# Substitutions in a minibinder against a Serinicoccus kinase

The target was a kinase from Serinicoccus.

Target sequence: MDQSEVVAVARARPWADQEWAAALLQRFPDVLAATVRRWDLVIERAHTDGVGLPVLEVRRGGEPAAVKFDDAGTDLGQQVRVMQAAAGRGYCRVLDHEADLGAALLERLGPSLARTTADGLAQVEVLVGLLEQAWELPLEVAQDEQPGEKASQLLAIVETEIADGGWVHRHTAAFDRAAALSRELVEHPDPDRVVVHGDAHSLNALQRPGGGYAFIDPDGFLCERDYDVGVALRDLMAELEQISGADGPAAAREWHRRQVASVSRRLGLEPDRVDAWAFVERVTTGVWLHRLGYVEEGERWLSTAGLLTSHAR

Starting binder sequence: MDEEFKEAIRALARAVKESNGATVDEDKLDAFLDEIMKEDPPEGFKLFRRAFRLLARLLERRQ

In silico complex, binder last:
Amino acid sequence: MDQSEVVAVARARPWADQEWAAALLQRFPDVLAATVRRWDLVIERAHTDGVGLPVLEVRRGGEPAAVKFDDAGTDLGQQVRVMQAAAGRGYCRVLDHEADLGAALLERLGPSLARTTADGLAQVEVLVGLLEQAWELPLEVAQDEQPGEKASQLLAIVETEIADGGWVHRHTAAFDRAAALSRELVEHPDPDRVVVHGDAHSLNALQRPGGGYAFIDPDGFLCERDYDVGVALRDLMAELEQISGADGPAAAREWHRRQVASVSRRLGLEPDRVDAWAFVERVTTGVWLHRLGYVEEGERWLSTAGLLTSHAR
Amino acid sequence: MDEEFKEAIRALARAVKESNGATVDEDKLDAFLDEIMKEDPPEGFKLFRRAFRLLARLLERRQ
Repeated sequence: MDQSEVVAVARARPWADQEWAAALLQRFPDVLAATVRRWDLVIERAHTDGVGLPVLEVRRGGEPAAVKFDDAGTDLGQQVRVMQAAAGRGYCRVLDHEADLGAALLERLGPSLARTTADGLAQVEVLVGLLEQAWELPLEVAQDEQPGEKASQLLAIVETEIADGGWVHRHTAAFDRAAALSRELVEHPDPDRVVVHGDAHSLNALQRPGGGYAFIDPDGFLCERDYDVGVALRDLMAELEQISGADGPAAAREWHRRQVASVSRRLGLEPDRVDAWAFVERVTTGVWLHRLGYVEEGERWLSTAGLLTSHAR
Repeated sequence: MDEEFKEAIRALARAVKESNGATVDEDKLDAFLDEIMKEDPPEGFKLFRRAFRLLARLLERRQ
């Protein structure tokens, strides 16, 4: 694949004709040429299904690899710090990094867990297994954050929406619970912190050619393990909707309780605290979607959170 | 954080709308972007990156 074809993929992005993109796209051909030259790469394919600069499938000396570039949505430097320190334990391997180019040479991985595995519980089992490896990182790898900073960020989102959002009236039980849980997390932070992934969901776990999975795209900040597990459990939304529709909301709550208990017991974590993080993350994700104008999807996230409250029938 | 990054989020949100047929309330999007632009740089940049990645996730899910 020629470099001009890779540039064409970048210029085909939905944002490519925007004024802010002009500098990025003007620089990209030179960055690409320098990257190919730096690592003596053969480009096999440019991924067309992303939103940023294209991820490349390449060969270096006949060995498969991938190239990722820095762009508006990525802190590639921090991702590389985390993944490089992990040395393949739970994370994609970093083969090399050229910070001045904003380019990383990575282990070539396959499709995401979201594409390979339809069952949400099977996805959670994979994510939890990867998290156990991921948490072994030295703490100095993380961006500096104060204890409780993530909880404070989430509480601020919830409180702002309660104060300003007329739509909150449709989801009073979910918002009240999210506010109460967020305040508890702010007031009683767990001092036992790790470098979390920070965004541990099935689109961020890619299949290895030899079997198993590896994380990509870590946020890599200091937080409690319960947060990462909460993010992984947050996405079990379709299952709650299906069980509630077939057997009522009490059946969905009981199913959810069992899954939280099972995962928490495996990890030596407190189920109520894991569930608190998962619940607050459901509500704040719905708030983000609502604020971004995706009102119907935001409503779905909040309605699902509502199923988990004691007020749901 | 300047108007260039704000326009990036708008363009991405429209691309997600076109890709999956979702309805987007553009007035809500504009109001939100105005609010995050008021934040001090480290915090505003975290919020911008969060918005960008959430929209990218929606685009990748497509089904």

Every structure and binding effect described here was predicted by computer, and none was measured.

## Helix 3 and the central target surface

Trial 1 made Lys17His/Arg57Lys/Arg62Gln in the starting binder. Lys17, in helix 1, had a backbone hydrogen bond to target Tyr294. In helix 3, Arg57 paired with target Asp235 and lay against His201 and Leu203, while Arg62 had no regular partner. With these substitutions made, the binder was predicted to bind worse, so the start remained the current lead. The variant could not be placed reliably, leaving no contacts to interpret.

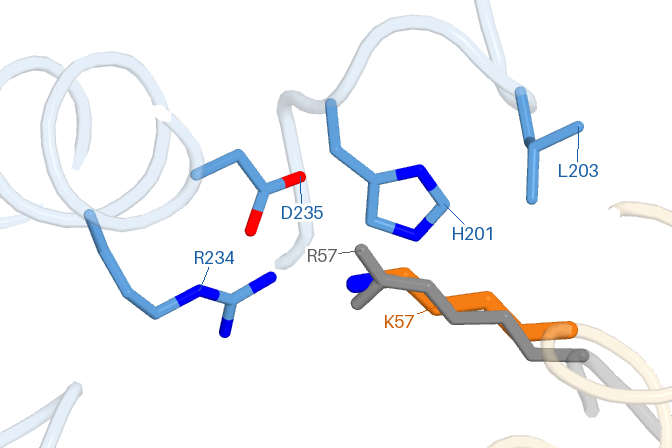
Arg57Lys, with the old side chain gray, the new one orange, and target His201, Leu203, Arg234 and Asp235 blue. In every panel, a dashed line is a polar contact in that particular model; the discussion ignores those that don't recur across predictions.

Trial 2 tried Arg50Phe/Leu58Val. Arg50 lay on target Trp288 and formed a salt bridge with Glu281, but sat near the positive Arg234. Leu58 touched target Leu289 and Tyr294. When the pair was applied, predicted binding strengthened, and the variant became the current lead. The binder shifted, with Phe50 on target Trp288 and Val58 against target Leu289, Glu297 and Trp301. An uncharged ring may have kept the packing while relieving repulsion, though neither substitution was tested alone.

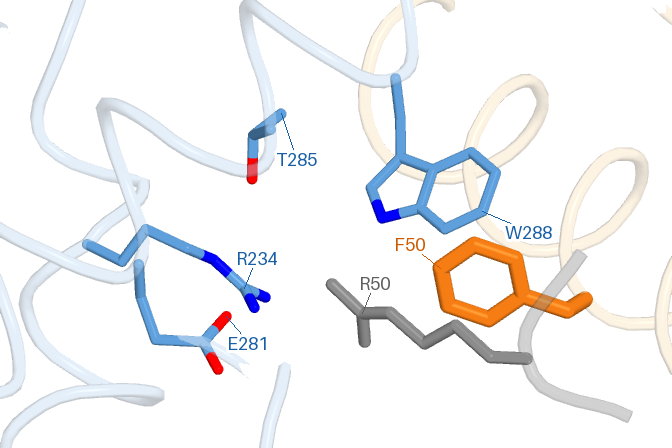
Arg50Phe beside target Arg234, Glu281, Thr285 and Trp288.

Trial 3 made Phe50Ser/Arg57Met/Val58Ser, changing both of those residues along with Arg57, which now bonded to target Asp235 and Thr285. This binder was expected to grip worse. Ser50 lost target Trp288, Met57 touched target His201 and Trp301 without the salt bridge, and Ser58 hydrogen-bonded to that same tryptophan. That bond probably could not repay the lost hydrophobic surface and charge pair.

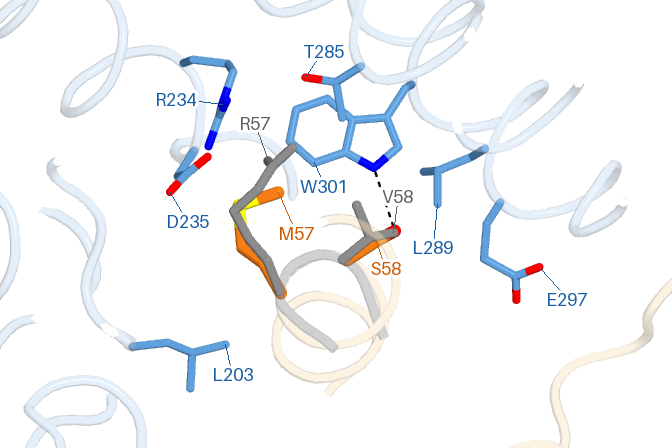
Arg57Met and Val58Ser among target residues including Asp235, Thr285, Leu289 and Trp301.

## The binder loop and the rim around target Tyr294

Trial 4 tried Thr23Ser/Val24Leu/Lys28Asn. In the loop, Thr23 grazed target residues 293 to 296, and Val24 rested on target Gly293 and Tyr294. Lys28, in helix 2, hydrogen-bonded to target His290 and touched Gly293 and Val295. The variant was dropped for weaker predicted binding. Ser23 met target Glu296 and Leu24 kept the valine's partners, while Asn28 only bonded to the backbone of target His290. Losing the packing of lysine's long chain may have contributed.

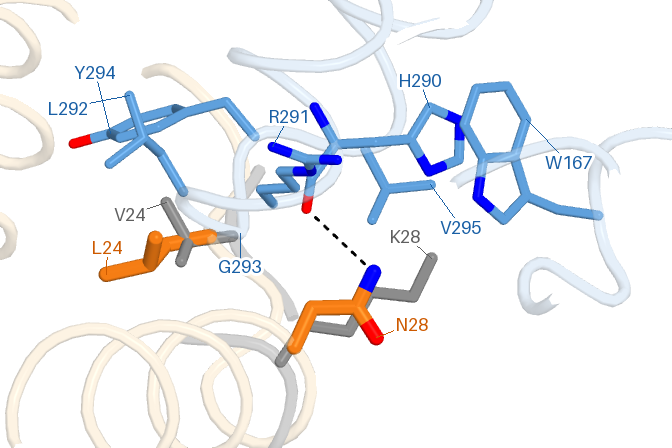
Lys28Asn and Val24Leu near target His290, Gly293, Tyr294 and Val295.

Trial 5 made Val16Met alone, at a helix 1 residue that just brushed target Tyr294. With this change made, the binder was predicted to bind about equally well, and the current lead stayed. Met16 found no lasting contact, suggesting that this position contributed little.

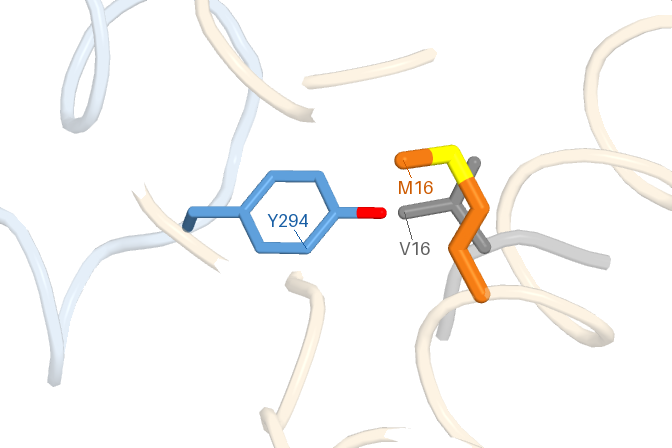
Val16Met with target Tyr294.

## The faces of helices 1 and 3

Trial 6 combined Glu4Arg/Val16Leu/Phe45Met. Glu4 sat near the like-charged target Asp17, and Val16 skimmed target Tyr294. Phe45, early in helix 3, touched target Trp15, Trp20, Val51, Ala72 and Gly73. When these were applied, modelled binding persisted about unchanged, and none was kept. Arg4 formed a salt bridge with target Asp17, Leu16 stayed marginal, and Met45 kept all the ring's partners except target Val51. A gain and a loss may have cancelled, or each may have been negligible.

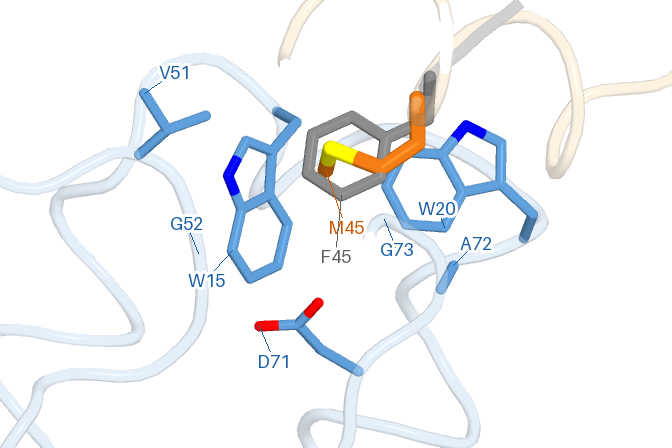
Phe45Met among target residues including Trp15, Trp20, Val51 and Ala72.

Trial 7 tried Val16Met/Phe50Tyr/Leu55Phe. Val16 was peripheral, Phe50 lay on target Trp288, and Leu55 touched target Leu292 and Tyr294. With these, the binder gripped worse in the prediction. Tyr50 kept its partner, but Phe55 touched only target Tyr294. Hydrogen bonds from binder Ala13 to target Tyr294 and binder Arg57 to target Thr285 also disappeared. Since Val16Met alone had been neutral, one or both of the bulkier helix 3 residues probably disturbed the fit.

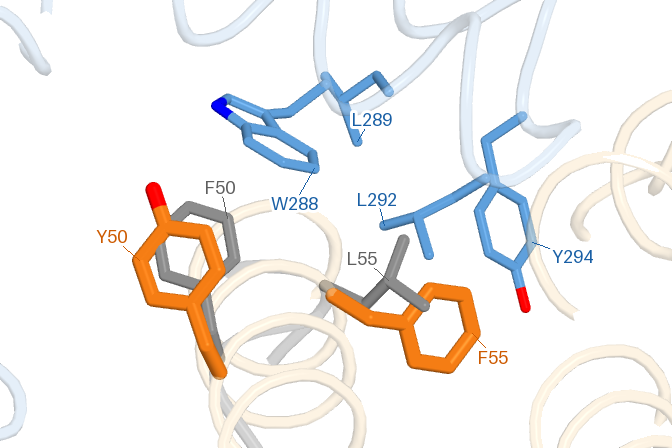
Leu55Phe and Phe50Tyr with target Trp288, Leu289, Leu292 and Tyr294.

Trial 8 made Ala8Trp/Asp25Thr. Ala8 touched target Pro14, and the loop's Asp25 lay against target Gly293, bonded backbone to backbone. This variant was one to drop, with worse predicted binding. Thr25 kept the backbone bond, Trp8 reached target Trp20 and Ala72, and binder Ala13 again lost its hydrogen bond. The large indole may have displaced helix 1, though its effect was not isolated.

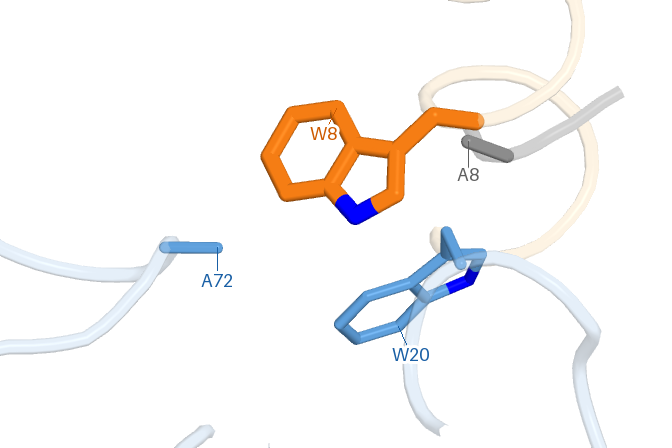
Ala8Trp with target Trp20 and Ala72, the old binder laid onto the new pose.

Trial 9 tried Phe5Tyr/Ala8Ile/Arg57Asn. Phe5 touched target Gln18, Ala8 touched target Pro14, and Arg57 held target Asp235 and Thr285. Once these were made, the binder was predicted to bind far worse, and no dependable bound structure emerged. Short, neutral asparagine cannot reproduce arginine's salt bridge, which made it a plausible but unproven cause.

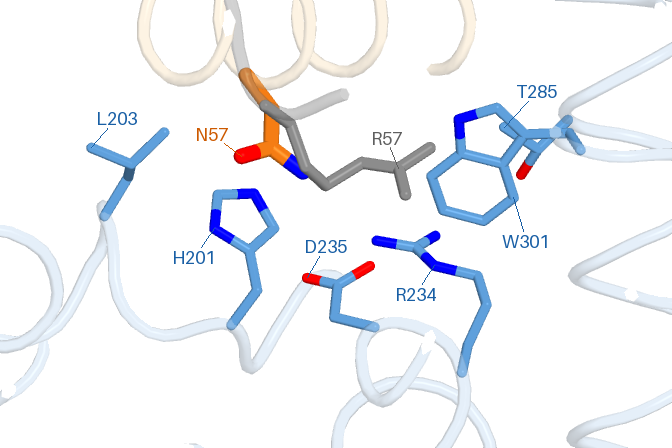
Arg57Asn among target residues including His201, Arg234, Asp235 and Thr285.

Trial 10 made Lys17Ala alone, where the lysine now only grazed target Tyr294. When it was applied, computed binding strengthened, and the substitution joined the current lead. Ala17 was just as marginal, while binder Phe5 gained target Pro14 and binder Lys46 gained target Gly73. Other contacts were lost, so the interface gave no clear explanation. Alanine's preference for helices may have helped.

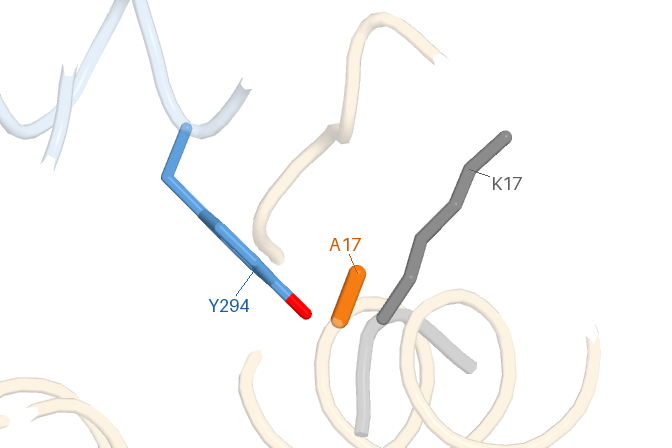
Lys17Ala with target Tyr294.

Trial 11 tested Ala8Ile alone, at the residue facing target Pro14. With it, the binder was expected to grip about the same, so Ala8 stayed. Ile8 still touched that proline, joined by binder Leu12. This tolerance suggested that the loss in trial 9 had come from position 5 or 57.

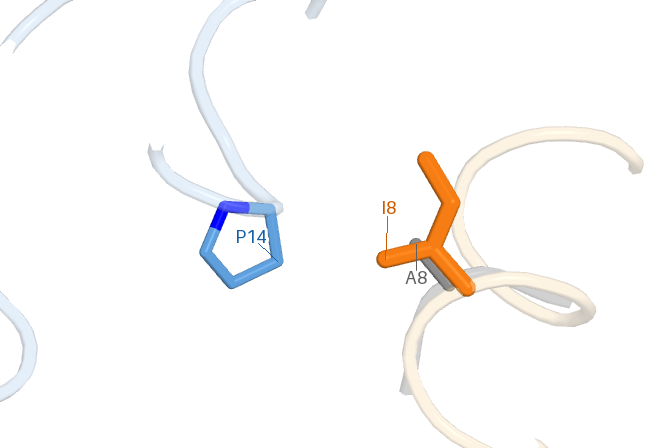
Ala8Ile with target Pro14.

## Helices 2 and 3 around target Leu292

Trial 12 paired Lys28His/Ala51Ile. Lys28 lay along target Gly293 and Val295, and Ala51 sat against target Leu292. The variant was discarded, as it was predicted to bind far worse. His28 made only glancing contacts, Ile51 stayed on target Leu292, and binder Phe5 lost target Pro14 and Trp15. Lost lysine packing would fit trial 4, but crowding at position 51 was also possible.

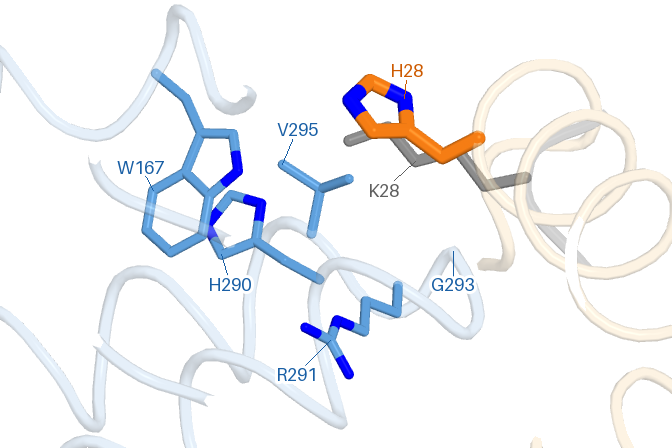
Lys28His near target His290, Arg291, Gly293 and Val295.

Trial 13 made Leu29Glu/Leu47Tyr/Phe50Tyr. Leu29 lightly touched target Leu292 and Gly293, while Leu47 brushed target Trp288 and Phe50 rested on it. With all three made, the binder was predicted to bind far worse, and its position on the target was uncertain. A charge beside a hydrophobic patch could have been costly, although Tyr50 had also appeared in the weaker trial 7 variant.

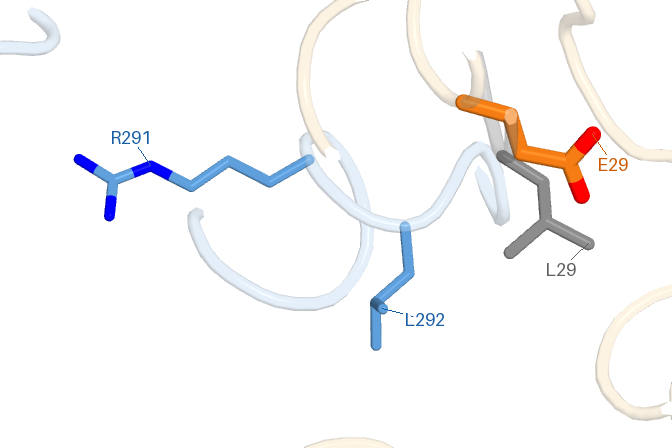
Leu29Glu with target Arg291 and Leu292.

## The two ends of helix 3

Trial 14 tried Ala22Val/Phe45Trp/Arg49Ala. The loop's Ala22 had no stable partner, and Phe45 touched target Trp15, Trp20, Ala72 and Gly73. Arg49 paired with target Asp71 and lay over Val51, Gly73 and Thr74. When these were applied, predicted binding strengthened, and all three entered the current lead.

Val22 reached target Tyr294. Trp45 kept the ring's partners and added target Val51, Gly52 and a hydrogen bond to the Asp71 backbone, while Ala49 made little contact. Tryptophan offers more surface and a ring NH, and trimming the arginine one turn away may have made room for it. The individual contributions remained unknown.

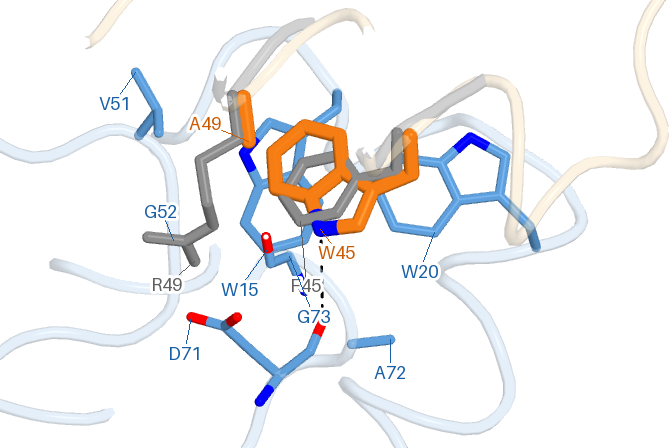
Phe45Trp and Arg49Ala among target residues including Trp15, Trp20, Val51 and Asp71.

Trial 15 made Pro42Glu near the start of helix 3, where the proline had no consistent target contact. With it, the binder was predicted to grip better, and it became the current lead. Glu42 lay against target Trp20 and Ala72, and binder Lys46 also reached that alanine. Glu42 formed no salt bridge with the target, so the likelier benefits were added packing and a negative charge suited to a helix's amino end.

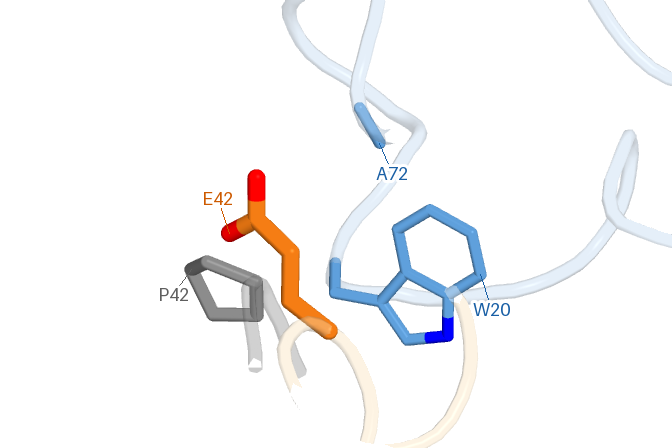
Pro42Glu with target Trp20 and Ala72.

Trial 16 made Arg61Leu at the other end, where the arginine bonded to the backbone of target Asp235 and paired with target Glu239. The variant brought no clear predicted gain or loss, so Arg61 stayed. Leu61 rested on target Leu203 and Asp235, perhaps trading polar bonds for packing of similar worth.

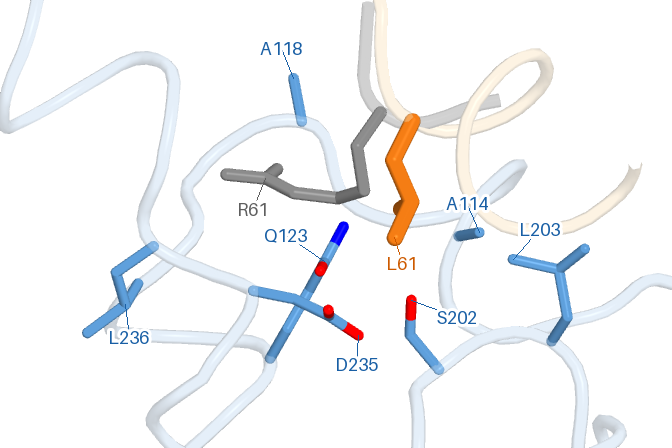
Arg61Leu among target residues including Ala114, Leu203, Asp235 and Leu236.

## The whole interface

The best design came from trial 15 and was predicted to bind far better than the start, with a confidently modelled interface. It carried Lys17Ala/Ala22Val/Pro42Glu/Phe45Trp/Arg49Ala/Arg50Phe/Leu58Val.

Final binder sequence: MDEEFKEAIRALARAVAESNGVTVDEDKLDAFLDEIMKEDPEEGWKLFAFAFRLLARVLERRQ

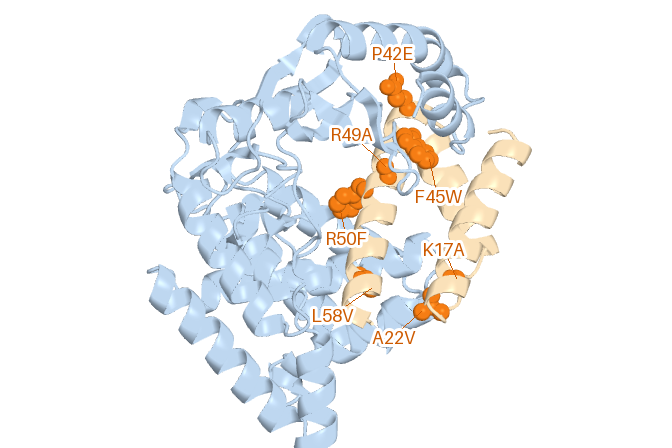
The final complex, with the target pale blue, the binder pale orange and side chains that differ from the start as orange spheres.

The predictions favored a hydrophobic face over target Trp288, Leu289 and Leu292, built from binder Phe32, Phe50, Ala51, Leu54 and Val58, with binder Val22, Val24 and Leu55 around target Tyr294. At the second patch, around target Trp20 and Ala72, they favored a large aromatic at binder position 45 together with a small residue at 49, plus glutamate at 42. They also preferred alanine to lysine at binder position 17.

Binder Arg57, paired with target Asp235, and binder Lys28, against target Val295, looked worth keeping: every variant replacing either had weaker predicted binding, though always alongside other substitutions. With the same caveat, the predictions disfavored serine or tyrosine at binder position 50, extra bulk at 51 or 55, tryptophan at 8 and glutamate at 29. Isoleucine at 8, methionine at 16 and leucine at 61 were tolerated but offered no predicted advantage.